Researcher: An arginine on one helix of our target, a GFA family protein from Mesorhizobium, sits against two heavy-chain loops of an antibody Fv.

The target is: MAHDPIDTLGKATRHNMLVKAECSCGNVRYCRSADLMMVYGGGLDPLKLKFDCSRCKPQITITLLEVHPEHLPKRLMVHKPMKGPDGKIHWTTERFRG

The starting Fv is: VH: QVQLQESGPGLVKPSETLSLTCTVSGFSIDDYLLHWVRQAPGKGLEWLGVILNEDKNHYNTPFTSRLTISVDTSKNQFSLKLSSVTAADTAVYYCARIEQKYFDHWGQGTLVTVSS VL: EIVLTQSPDFQSVTPKEKVTITCRASQSVVYNLHWYQQKPDQSPKLLIKHATTLESGIPSRFSGSGSGTDFTLTINSLEAEDAATYYCQQFENFRATFGQGTKLEIK

Folding the sequences together gives this model.
Amino acid sequence: MAHDPIDTLGKATRHNMLVKAECSCGNVRYCRSADLMMVYGGGLDPLKLKFDCSRCKPQITITLLEVHPEHLPKRLMVHKPMKGPDGKIHWTTERFRG
Amino acid sequence: QVQLQESGPGLVKPSETLSLTCTVSGFSIDDYLLHWVRQAPGKGLEWLGVILNEDKNHYNTPFTSRLTISVDTSKNQFSLKLSSVTAADTAVYYCARIEQKYFDHWGQGTLVTVSS
Amino acid sequence: EIVLTQSPDFQSVTPKEKVTITCRASQSVVYNLHWYQQKPDQSPKLLIKHATTLESGIPSRFSGSGSGTDFTLTINSLEAEDAATYYCQQFENFRATFGQGTKLEIK
């Protein structure tokens, strides 16, 4: 049977999921649901997140991924948002360690 | 309307287990992280911990061996158990909801006294 | 663990005066430092979020400043109702800590 839909960042965090954002130009970014939750709020649907691509105005595809070590790249980098006092979101990159 | 309400026994004997429940309304606990915070009489705020899921929790270091935090999503309930209590565990216990790294809503708190 | 140290622990102040409370973090929290007011027998009340953003419904005499490790809460013209204990708070790596508190009393 299908589980209840994971339609909020809070639920995605409770299931320890990654958010994959894929630009039609081939750029791919991975985020921890928990890191996104701390900036965007737990009630937000992760599929409704908006990511900007600085190089073009492409379609962004968002996918929720379960963390399975054998199914992830060995040296996966994740992007972590931080909201500054100006209201703008700044991003850093760190190695995913599980 | 977002509300949090702590409940449990006001008096607990030394060496026994303190057990509290936080009942929430106006939101689903699936969507937010709830924390336990306590305050001994005349003292400051002390963070106790948070649980993300059954496999991942974060407890304040002095409490790692005695504290259990659990979530029952079907009852919209958030619980705390603190084992082997002493008089030092006498405090007002709060549940609180975190949003964007700050606590946006707090329960009213419940006093638990540890006494023979 | 990120330790937050407030100063002063206690201050007796005159109405209409400017009050400054500081919070120093043992590691940078960038802008993720928040301020609460607590009156006797009440739950903490959020005043300032993300170092400088005033919470809705909080009087404009309250302001916050700072970033990194050094933060300040300012009350520009103290009112009698501002007698309370004030706490700073951070939440990094899924661990929260509070400052030890600053108690303000009216002279």

Modeller: That is Arg14. Nearby are helical Met37 and Met38, while Met82 and Pro85 face the light chain. Structures and outcomes alike are computed, not measured, with each effect inferred from a predicted interface. H: and L: mark the antibody's heavy and light chains, target residues have no prefix, and numbering is sequential along each chain.

Researcher: What comes of changing H:isoleucine 98 to methionine and H:lysine 101 to arginine?

Modeller: The pair scores above the start and becomes the current lead. H:98 only grazes Met38 either way. H:Arg101 rests against Met38 as the lysine did, though close to the like charge of Lys80. Elsewhere, H:Asp30 gains a salt bridge with Arg14, which may help, but neither substitution can be credited alone.

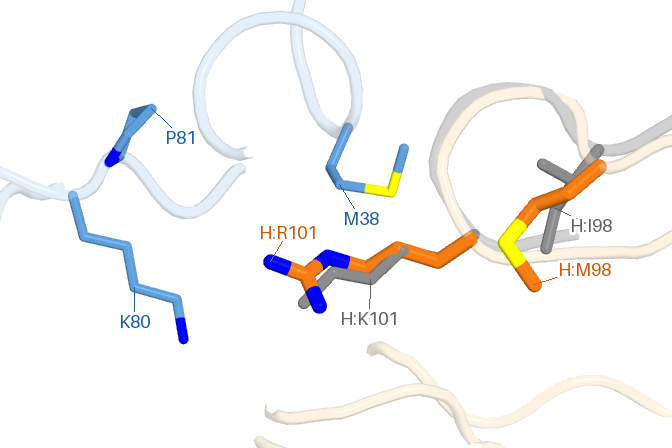
H:isoleucine 98 to methionine and H:lysine 101 to arginine near Met38 and Lys80, with old side chains gray, new ones orange and target residues blue. Here and below, any dashes link polar atoms that lie close in one sampled model; the text follows the consensus of the predictions, so the two can differ.

Researcher: And H:leucine 33 to valine, H:leucine 52 to threonine and L:phenylalanine 91 to tyrosine?

Modeller: That step scores far below the current lead. Beforehand, H:Leu33 lies against Met37 and Met38, H:Leu52 against Thr13, and L:Phe91 against Met38. The variant has no reliable placement, so lost nonpolar packing from shortening the leucines is only a guess.

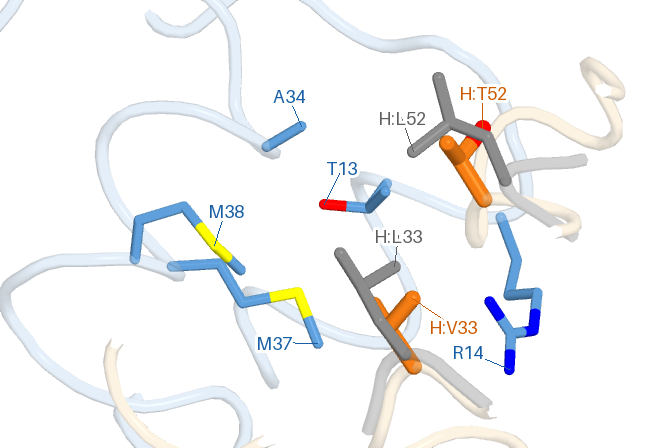
H:leucine 33 to valine and H:leucine 52 to threonine, overlaid on the earlier pose beside Thr13, Met37 and Met38.

Researcher: What about L:tyrosine 31 to phenylalanine?

Modeller: It scores level with the current lead and is not kept. The ring still meets Pro85 and also touches Gly84, so the hydroxyl appears dispensable.

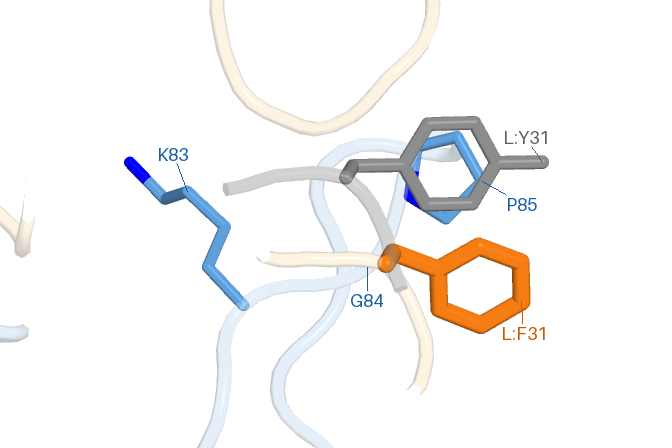
L:tyrosine 31 to phenylalanine beside Gly84 and Pro85.

Researcher: How do H:aspartate 31 to asparagine, H:glutamine 100 to lysine and H:arginine 101 back to lysine fare?

Modeller: Together they score above the current lead, and all carry forward. H:Asn31 keeps the hydrogen bond to Thr8 and extends its packing from Gly42 to Gly43. H:Lys100 gives up a hydrogen bond to the Val39 backbone but lies along Met38 through Gly41. H:Lys101 stays on Met38 without the close approach to Lys80. Broader packing and less repulsion are both plausible causes.

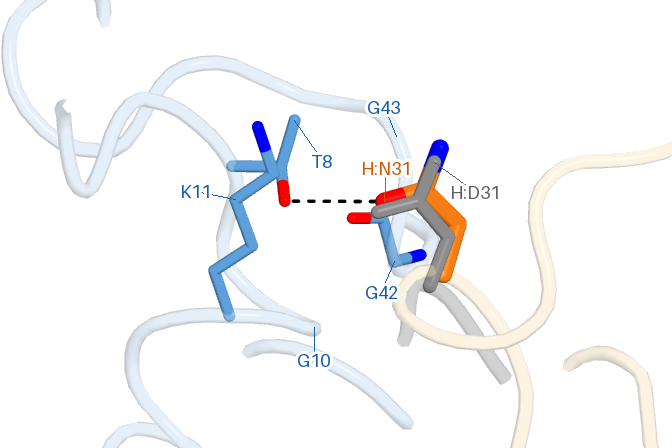
H:aspartate 31 to asparagine near Thr8, Gly42 and Gly43.

Researcher: And H:asparagine 31 to glycine, H:leucine 52 to glutamine and L:valine 30 to leucine?

Modeller: This variant scores far below the current lead. Glycine loses the Thr8 hydrogen bond and only skims the surface asparagine covered. H:Gln52 hydrogen-bonds to Asn16 and the Thr13 backbone but loses the backbone bond to Arg14, while L:Leu30 still meets Met82. Either heavy-chain substitution could explain the drop.

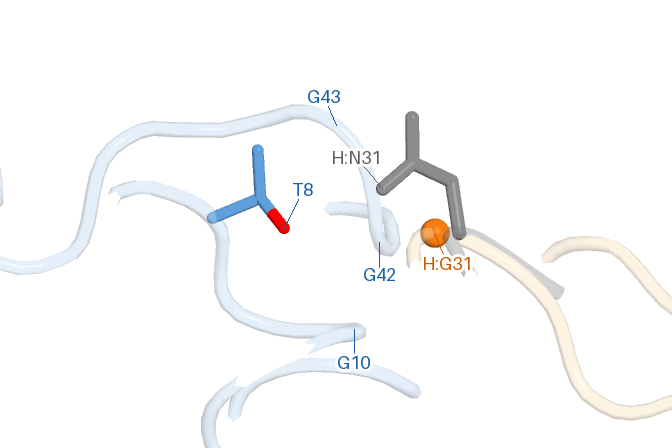
H:asparagine 31 to glycine near Thr8, Gly42 and Gly43.

Researcher: What follows from H:asparagine 53 to serine, H:lysine 56 to asparagine and H:lysine 100 to methionine?

Modeller: They score about even with the current lead, which stays. Serine retains contact with Arg14 but loses Asn16 and the Thr13 backbone bond. H:56 trades a hydrogen bond to the Gly98 backbone for one to Asn16. Methionine covers the same stretch as lysine, suggesting that length matters more than charge at H:100.

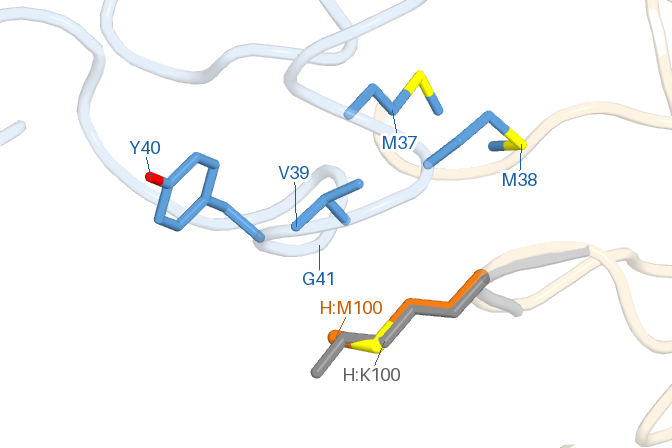
H:lysine 100 to methionine along Met38, Val39, Tyr40 and Gly41.

Researcher: What does L:phenylalanine 91 to isoleucine do?

Modeller: It scores below the current lead. Phenylalanine presses against Met38, whereas isoleucine makes no consistent target contact, and H:Leu33 also loses Met38. The shorter, branched side chain probably lacks the ring's reach, despite being hydrophobic.

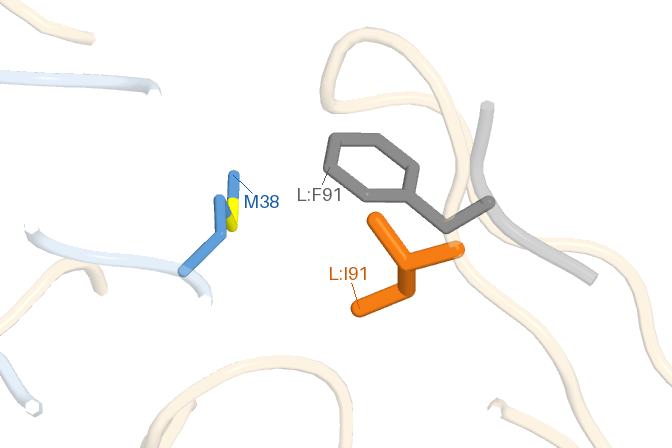
L:phenylalanine 91 to isoleucine beside Met38.

Researcher: And H:leucine 52 to tyrosine, H:asparagine 53 to tryptophan and L:tyrosine 31 to phenylalanine?

Modeller: The combination scores below the current lead. H:Tyr52 adds contact with Ala34, while H:Trp53 stays against Arg14 and Asn16 but loses the Thr13 backbone bond. L:Phe31 keeps Gly84 and Pro85 and was neutral alone, so the bulky heavy-chain pair is the likelier cause.

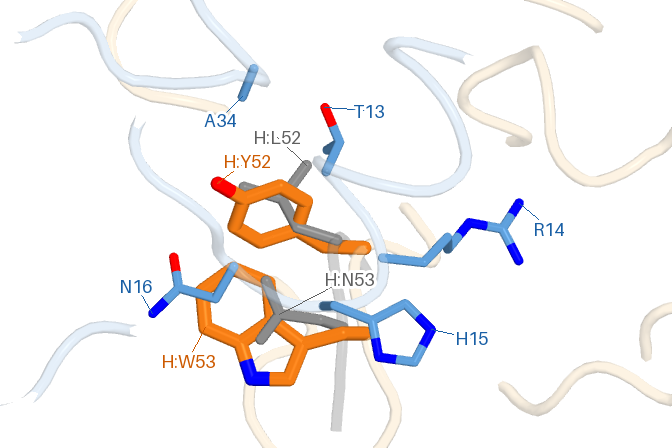
H:leucine 52 to tyrosine and H:asparagine 53 to tryptophan near Thr13, Arg14, Asn16 and Ala34.

Researcher: How about H:asparagine 53 to tyrosine?

Modeller: It scores on a par with the current lead and is set aside. Tyrosine still touches Arg14 and Asn16, and a hydrogen bond to Asn16 replaces the one to Thr13, perhaps an even trade.

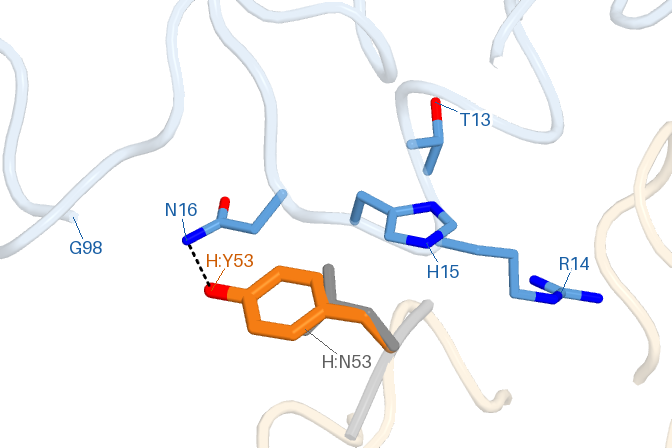
H:asparagine 53 to tyrosine near Thr13, Arg14 and Asn16.

Researcher: And H:aspartate 55 to phenylalanine?

Modeller: This step scores above the current lead and replaces it. Aspartate had no lasting contact, but the ring settles against Asn16 and Pro69. Its neighbours H:Asn53 and H:Lys56 gain hydrogen bonds to Asn16, and H:Asp30 gains packing with Arg14. Proline offers a nonpolar face suited to an aromatic ring, so the benefit probably comes from extending the interface.

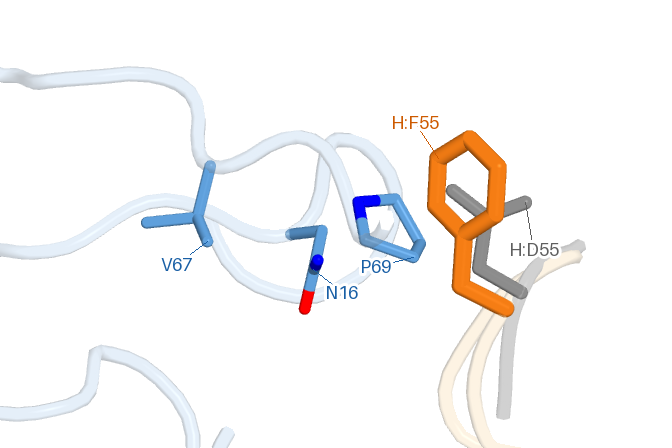
H:aspartate 55 to phenylalanine near Asn16, Val67 and Pro69.

Researcher: What of L:tyrosine 31 to threonine with L:phenylalanine 91 to tyrosine?

Modeller: The pair scores level with the current lead and is not adopted. Threonine keeps Pro85 but gives up Lys83 and Gly84, and H:Asp30 loses its Arg14 contacts. L:Tyr91 holds Met38, which L:Phe94 now touches too. Either ring seems to serve at L:91, which points to the shortened leucines in the earlier step containing this tyrosine.

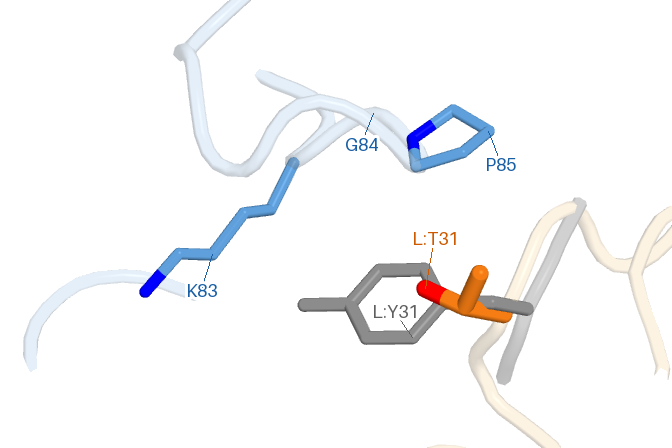
L:tyrosine 31 to threonine beside Lys83, Gly84 and Pro85.

Researcher: How does H:isoleucine 29 to tyrosine compare?

Modeller: It scores about the same, so the current lead stands. The backbone hydrogen bond to Arg14 persists and the ring adds packing there, possibly offset by loss of the H:Asp30 salt bridge.

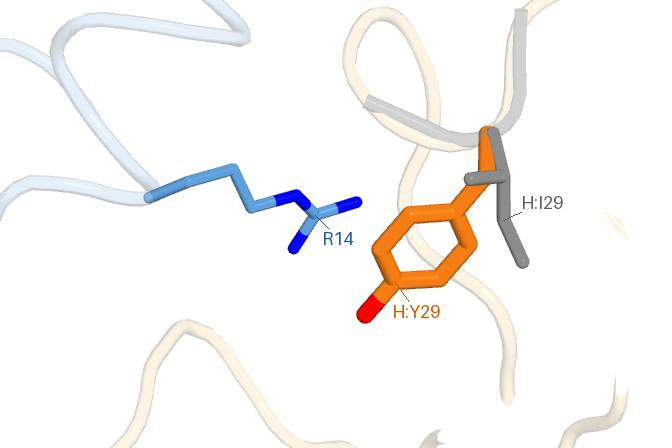
H:isoleucine 29 to tyrosine beside Arg14.

Researcher: And H:tyrosine 32 to asparagine?

Modeller: That scores even with the current lead and is left behind. Both residues bond to Arg14 through their backbone, which needs no ring.

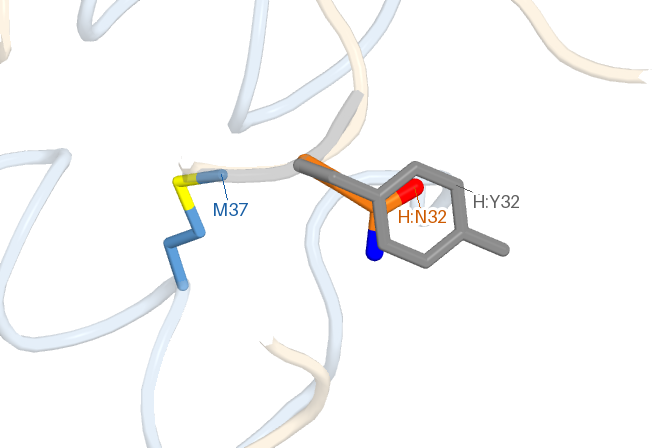
H:tyrosine 32 to asparagine near Met37.

Researcher: What about H:tyrosine 32 to methionine?

Modeller: Methionine also scores level, and tyrosine stays. The backbone bond to Arg14 survives, although H:Asn31 loses Gly43. This side chain seems to contribute little to the interface.

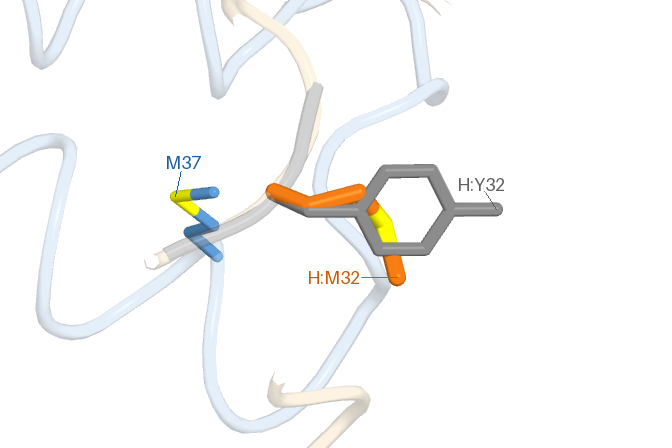
H:tyrosine 32 to methionine near Met37.

Researcher: And H:tyrosine 32 to tryptophan, H:leucine 33 to glycine and L:tyrosine 31 to threonine?

Modeller: They score far below the current lead. No dependable pose emerges, so the fate of their contacts with Arg14, the helical methionines and Lys83 through Pro85 is unknown. Since H:32 and L:31 tolerated earlier changes, removing the leucine from Met37 and Met38 is the main suspect, though tryptophan's bulk could contribute.

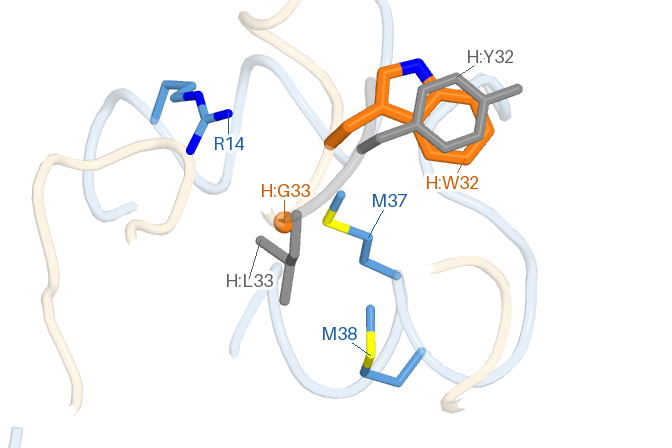
H:leucine 33 to glycine and H:tyrosine 32 to tryptophan, overlaid on the earlier pose beside Arg14, Met37 and Met38.

Researcher: Which design ranks highest overall?

Modeller: The one carrying H:Asn31, H:Phe55, H:Met98 and H:Lys100. It scores far above the start, with a confidently predicted interface.

Its sequence is: VH: QVQLQESGPGLVKPSETLSLTCTVSGFSIDNYLLHWVRQAPGKGLEWLGVILNEFKNHYNTPFTSRLTISVDTSKNQFSLKLSSVTAADTAVYYCARMEKKYFDHWGQGTLVTVSS VL: EIVLTQSPDFQSVTPKEKVTITCRASQSVVYNLHWYQQKPDQSPKLLIKHATTLESGIPSRFSGSGSGTDFTLTINSLEAEDAATYYCQQFENFRATFGQGTKLEIK

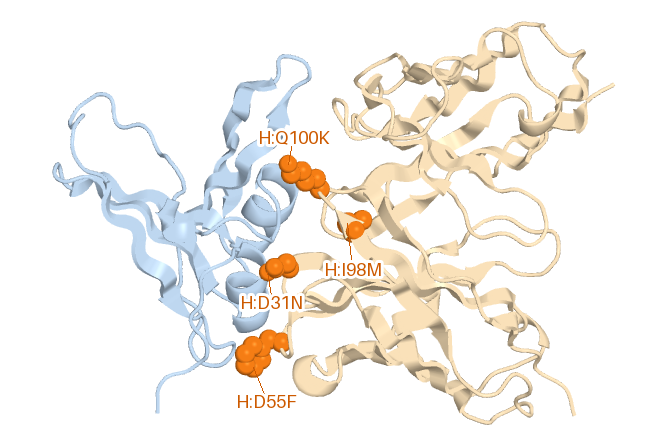
The final complex, with the target pale blue, the binder pale orange and side chains that differ from the start as orange spheres.

Researcher: So what does this target want from a binder?

Modeller: The predictions favor nonpolar cover over Met37 and Met38, with an aromatic ring at L:91 and probably leucine at H:33, plus phenylalanine at H:55 against Asn16 and Pro69. Single substitutions support L:91 and H:55. Combined steps suggest, less firmly, a long side chain at H:100 along Met38 through Gly41, asparagine at H:31 by Thr8, and leucine at H:52.

Arg14 is held largely by backbone hydrogen bonds, which may explain the latitude at H:29 and H:32. H:53 and L:31 also accept alternatives. The predictions argue against isoleucine at L:91 and against combinations that shrink H:33, strip H:31 to glycine or put bulky rings at both H:52 and H:53.